The target, a DUF3850 domain-containing protein: MKFNCDLEKGDVIIFTYTNYKGRTLVRKAIIEGFFFGANEYHPEYQVFIKGYDLDKMSERTYAVKDIEEVKVVRKISKM

The starting binder, a nanobody: QVQLVESGGGLVQPGGSLRLSCAASGFTFGLYAMNWYRQVPGQGLEWVTSIYTPEVINYADSVKGRFTVSRDNPKSTVSLQMNSLKPEDTGVYYCMAERVLELDEKHWGQGTQVTVSS

The site comprises target strand residues Gly10, Val12, Lys28, Ile30, Ile31, Glu32, Tyr52, Met57, Val73 and Arg74, and loop residues Lys9, Leu54, Ile76 and Met79. Numbering is sequential along each chain, without an antibody scheme.

All structures and outcomes here are computed, and none is measured. Each step modifies the baseline, the best design so far.

## Step 1

Problem: Binder Gly30 (CDR1) hydrogen-bonds through its backbone to target Tyr52, while Asn58 (CDR2) grazes target Ile76. What do Gly30→Arg and Asn58→Leu do together?

Solution: Predicted binding is greatly reduced. No reliable pose emerges, and neither substitution can be singled out.

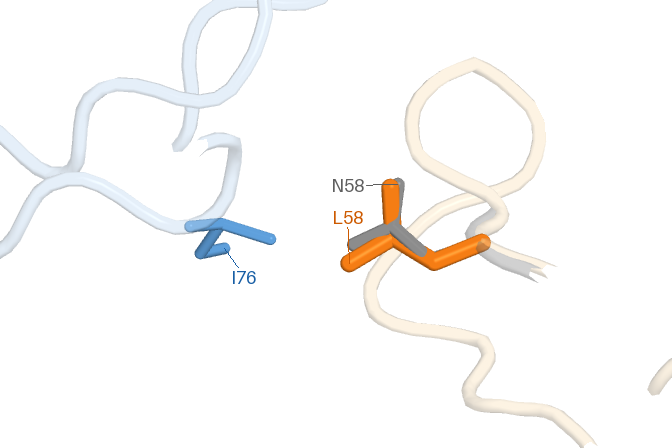
Asn58→Leu overlaid on the baseline pose near target Ile76, with the old side chain gray, the new one orange and target residues blue. The close-ups each come from a single predicted structure, whose polar contacts are dashed; the text follows the consensus of the predictions, so the two can differ.

## Step 2

Problem: Binder Val100 (CDR3) rests against target Val12 and Ile30, its backbone hydrogen-bonded to Arg74. How does Val100→Ala fare?

Solution: Predicted affinity falls sharply, leaving the binder's placement uncertain. Alanine is probably too small to cover this hydrophobic patch.

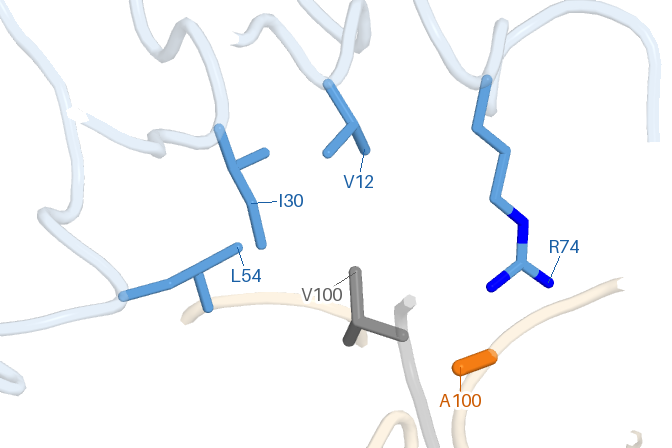
Val100→Ala overlaid on the baseline pose, with target Val12, Ile30, Leu54 and Arg74.

## Step 3

Problem: Binder Leu31 (CDR1) contacts target Leu54 and Met57, and binder Tyr52 (CDR2) contacts target Ile76. What follows from Leu31→Val with Tyr52→Ser?

Solution: Predicted binding is much reduced, with no dependable pose. Both side chains shrink, so either could be losing nonpolar contact.

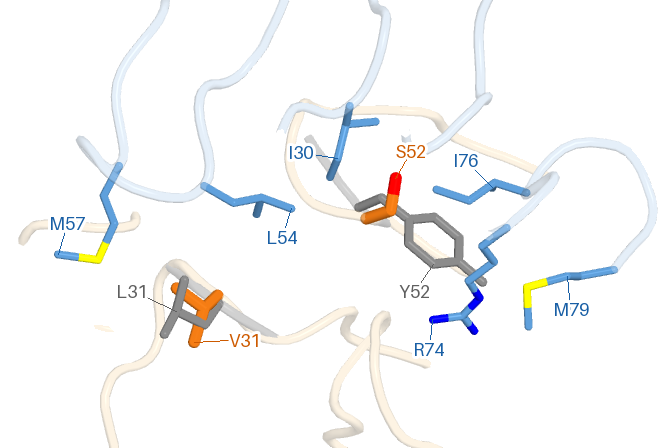
Leu31→Val and Tyr52→Ser overlaid on the baseline pose, with target Leu54, Met57 and Ile76.

## Step 4

Problem: Binder Glu55 (CDR2) lies against target Glu32 and hydrogen-bonds through its backbone to Lys9. What does Glu55→Ala do?

Solution: Predicted affinity rises, and this becomes the baseline. Alanine keeps both contacts while removing a negative charge beside Glu32, which likely relieves repulsion.

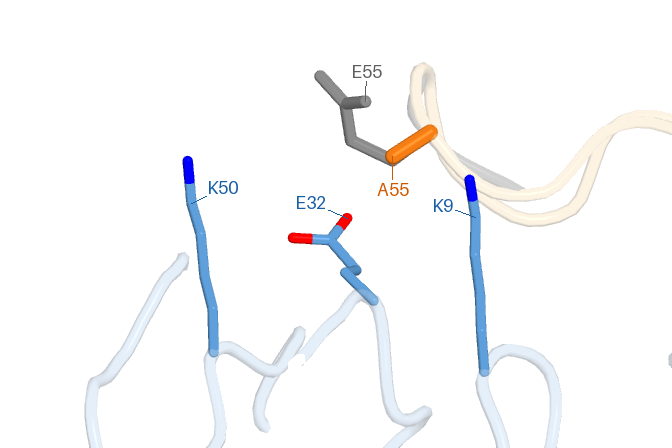
Glu55→Ala beside target Lys9, Glu32 and Lys50.

## Step 5

Problem: In binder CDR3, Arg99 brushes target Arg74, and Leu101 meets target Lys28 and Leu54. How do Arg99→Gln and Leu101→Glu fare together?

Solution: Predicted affinity drops steeply, and the pose is uncertain. Glutamate may suit Leu54 poorly despite the nearby lysine, but Gln99 could also contribute.

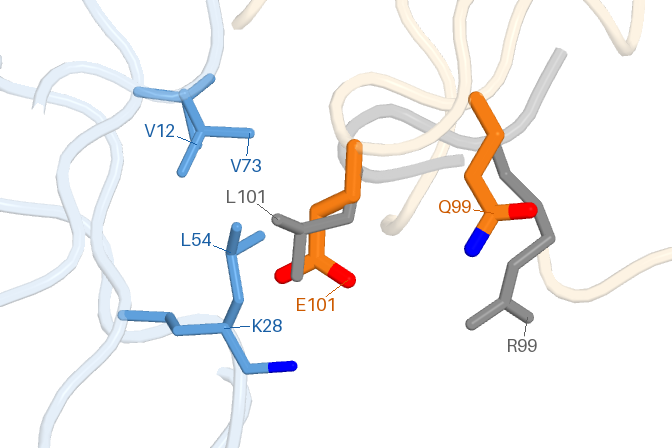
Arg99→Gln and Leu101→Glu, with target Val12, Lys28, Leu54 and Val73.

## Step 6

Problem: Binder Gly30 bonds to target Tyr52 through its backbone. What happens with Gly30→Asp?

Solution: Predicted binding is reduced. Aspartate touches and hydrogen-bonds to that tyrosine, but binder Leu31 loses target Met57. Adding a side chain may displace CDR1.

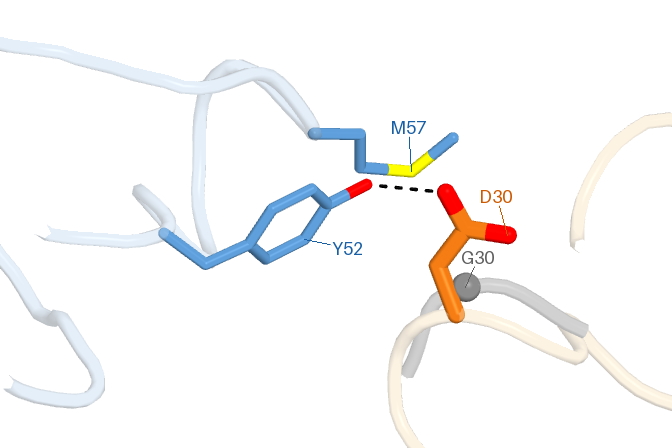
Gly30→Asp near target Tyr52 and Met57.

## Step 7

Problem: In the current baseline, binder Tyr52 hydrogen-bonds to target Arg74 and contacts Ile76 and Met79. What does Tyr52→Val do?

Solution: Predicted affinity falls. Valine touches target Ile30 and Ile76 but misses Arg74. Binder Glu98 picks up target Met79, while binder Gly30 loses its bond to target Tyr52. The shorter side chain may let the binder shift.

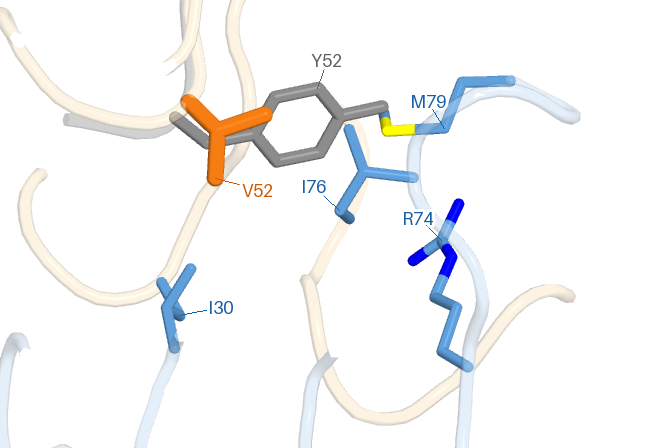
Tyr52→Val among target Ile30, Arg74, Ile76 and Met79.

## Step 8

Problem: Binder Leu103 (CDR3) leans on target Arg74. How does Leu103→Ile compare?

Solution: Predicted binding is essentially unchanged, so leucine stays. Its isomer keeps the Arg74 contact, probably by offering a similar surface, though binder Val56 loses target Gly10.

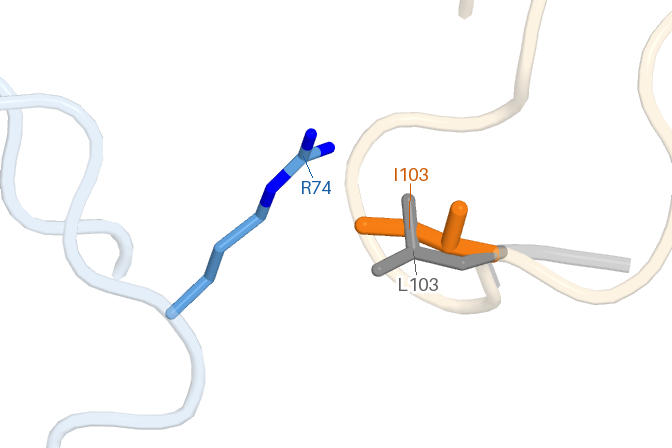
Leu103→Ile beside target Arg74.

## Step 9

Problem: Binder Val56 (CDR2) sits against target Gly10 and Glu32. What is the effect of Val56→Ala?

Solution: There is a large fall in predicted affinity, and no trustworthy pose. Valine's two methyl groups probably fill space that alanine leaves empty.

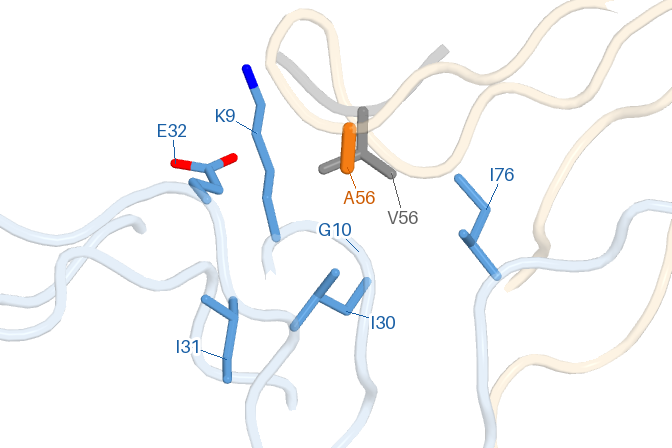
Val56→Ala, with target Lys9, Gly10, Glu32 and Ile76.

## Step 10

Problem: Binder Tyr52 reaches target Arg74, Ile76 and Met79. How does Tyr52→His fare?

Solution: Predicted binding is reduced. Histidine only skims target Ile30. Binder Val100 gains target Leu54, but binder Gly30, Leu31 and Leu103 lose target Tyr52, Met57 and Arg74, respectively. A smaller, more polar ring seems to seat the binder less well.

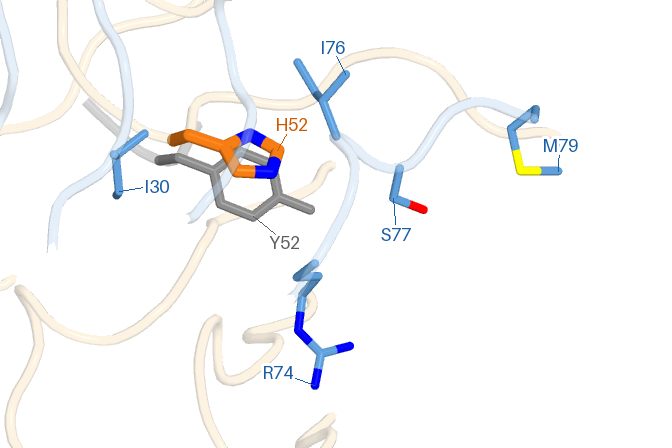
Tyr52→His near target Ile30, Arg74, Ile76 and Met79.

## Step 11

Problem: Binder Leu103 contacts target Arg74. What does Leu103→Pro do?

Solution: Predicted binding is improved, and proline joins the baseline. It keeps the Arg74 contact, and binder Val56 gains target Ile76. Proline's restricted backbone may steady CDR3 in a suitable shape.

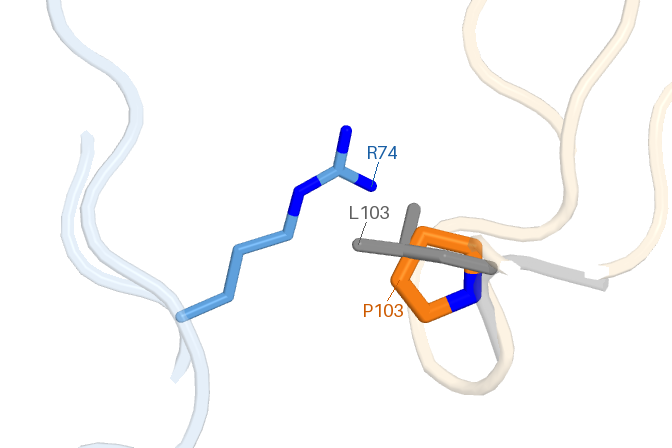
Leu103→Pro beside target Arg74.

## Step 12

Problem: Binder Val100 covers target Val12 and Ile30 and bonds through its backbone to Arg74. What follows from Val100→Trp?

Solution: Predicted affinity falls a long way, without a reliable pose. Taken with the alanine result, this suggests a snug space sized for valine.

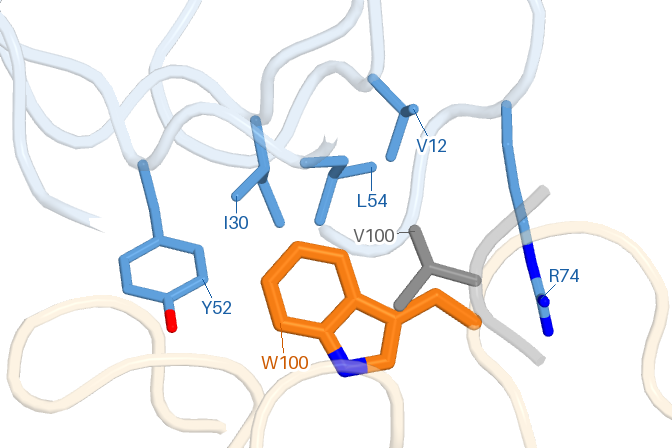
Val100→Trp, with target Val12, Ile30, Leu54 and Arg74.

## Step 13

Problem: Binder Thr53 (CDR2) touches target Ile30, Glu32 and Tyr52 and hydrogen-bonds to Glu32. How does Thr53→Asn compare?

Solution: Predicted binding is greatly reduced, and the binder cannot be placed with confidence. Asparagine can donate hydrogen bonds, but lacks threonine's branched shape and methyl group, which probably suit this partly nonpolar spot.

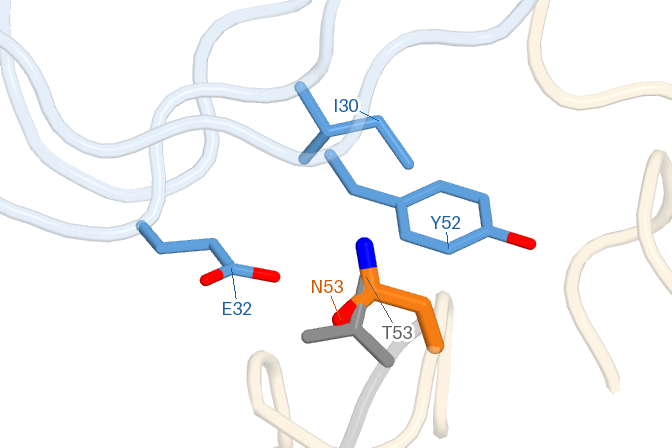
Thr53→Asn, with target Ile30, Glu32 and Tyr52.

## Step 14

Problem: Binder Leu31 nestles against target Leu54 and Met57. What happens with Leu31→Asp?

Solution: Predicted affinity falls sharply. Aspartate hardly reaches either residue, and a short, charged side chain is likely a poor partner for their hydrophobic surfaces.

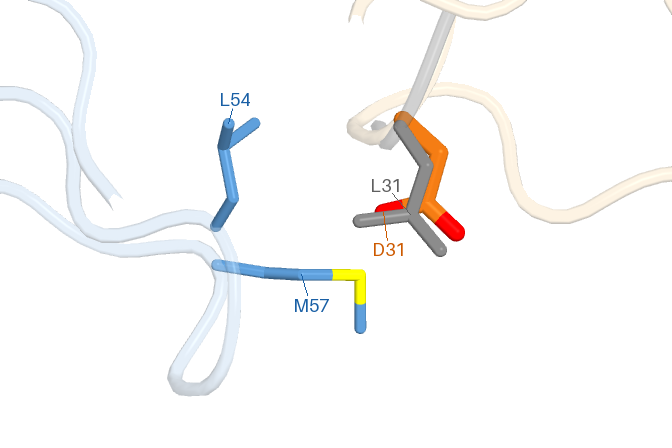
Leu31→Asp near target Leu54 and Met57.

## Step 15

Problem: Binder Pro103 rests on target Arg74. What does Pro103→Tyr do?

Solution: Predicted binding is reduced, so proline stays. Tyrosine still touches Arg74, and the contacts do not explain the difference. Losing proline's backbone restraint is one possibility.

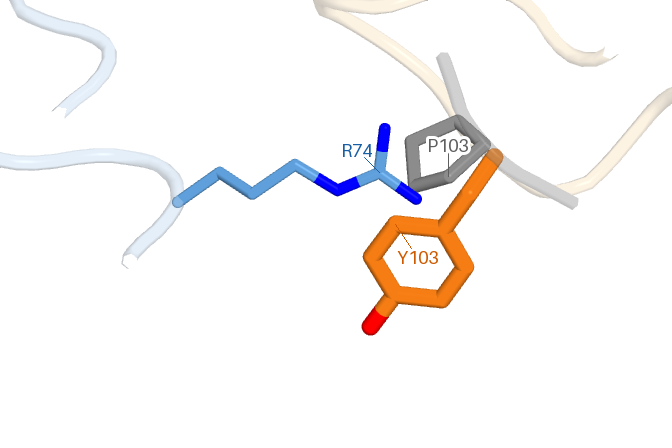
Pro103→Tyr beside target Arg74.

## Step 16

Problem: Binder Tyr52 now hydrogen-bonds to target Arg74 and touches Ile76, while Asp104 (CDR3) has no consistent target contact. How do Tyr52→Phe and Asp104→Glu fare together?

Solution: Predicted affinity rises, and both enter the baseline. Phenylalanine lies against Arg74 and Ile76 without the hydrogen bond, while Glu104 makes no lasting contact. Given the valine and histidine results, a six-membered aromatic ring may matter more than the hydroxyl, though neither substitution can be credited alone.

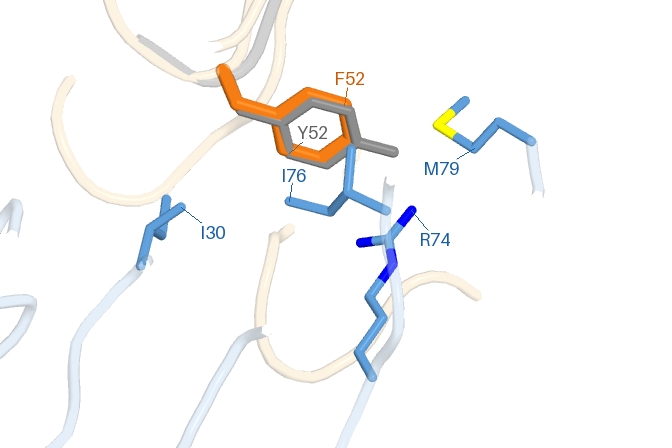
Tyr52→Phe among target Ile30, Arg74, Ile76 and Met79.

## Step 17

Problem: Binder Leu101 contacts target Lys28 and Leu54. What is the effect of Leu101→Arg?

Solution: Predicted binding is much reduced. Arginine loses Leu54 and brings its positive charge close to Lys28, which it still touches. Repulsion may contribute, but the glutamate-containing variant also fared badly, suggesting a preference for nonpolar contact.

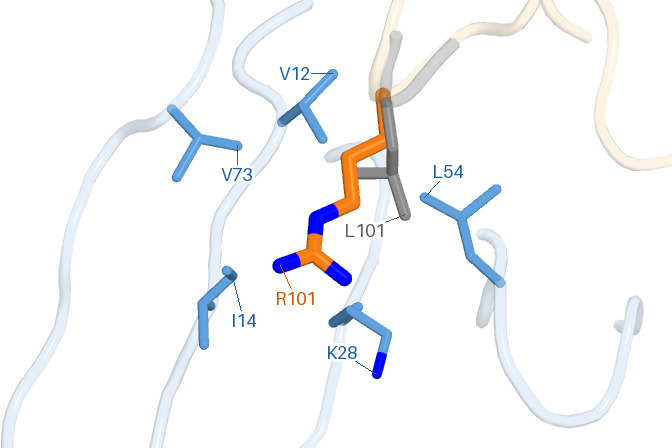
Leu101→Arg near target Val12, Lys28, Leu54 and Val73.

## What the target wants

The best design comes from step 16 and carries Glu55→Ala, Leu103→Pro, Tyr52→Phe and Asp104→Glu. Its modelled interface is confident, and its predicted binding is greatly improved over the start.

Its sequence: QVQLVESGGGLVQPGGSLRLSCAASGFTFGLYAMNWYRQVPGQGLEWVTSIFTPAVINYADSVKGRFTVSRDNPKSTVSLQMNSLKPEDTGVYYCMAERVLEPEEKHWGQGTQVTVSS

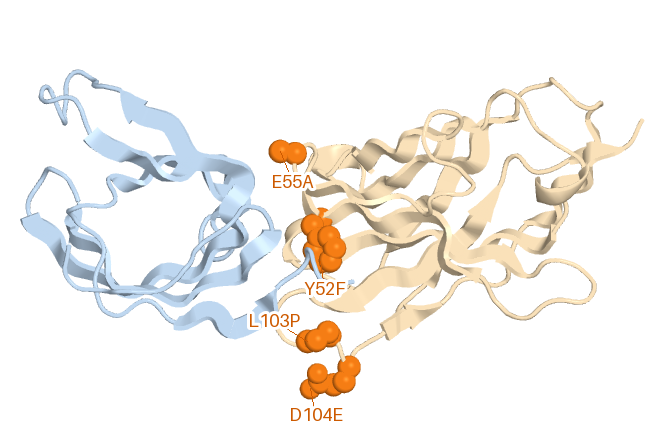
The whole final complex, with the target pale blue, the binder pale orange and side chains that differ from the start as orange spheres.

The predictions favor closely fitted nonpolar side chains: binder Leu31 on target Leu54 and Met57, Val56 on Glu32 and Ile76, Val100 on Val12 and Ile30, and Leu101 on Lys28 and Leu54. They also favor binder Gly30, Thr53 bonded to target Glu32, a small neutral residue at 55, a phenyl ring at 52 and proline at 103, the last two against target Arg74. Binder Thr28 on target Met57 and the salt bridge from binder Glu98 to target Arg74 persist, but neither position was varied.

In the binder, the predictions argue against charge at 30, 31 or 101, an acid at 55, smaller side chains at 56 or 100, valine or histidine at 52, asparagine at 53, and bulky aromatics at 100 or 103.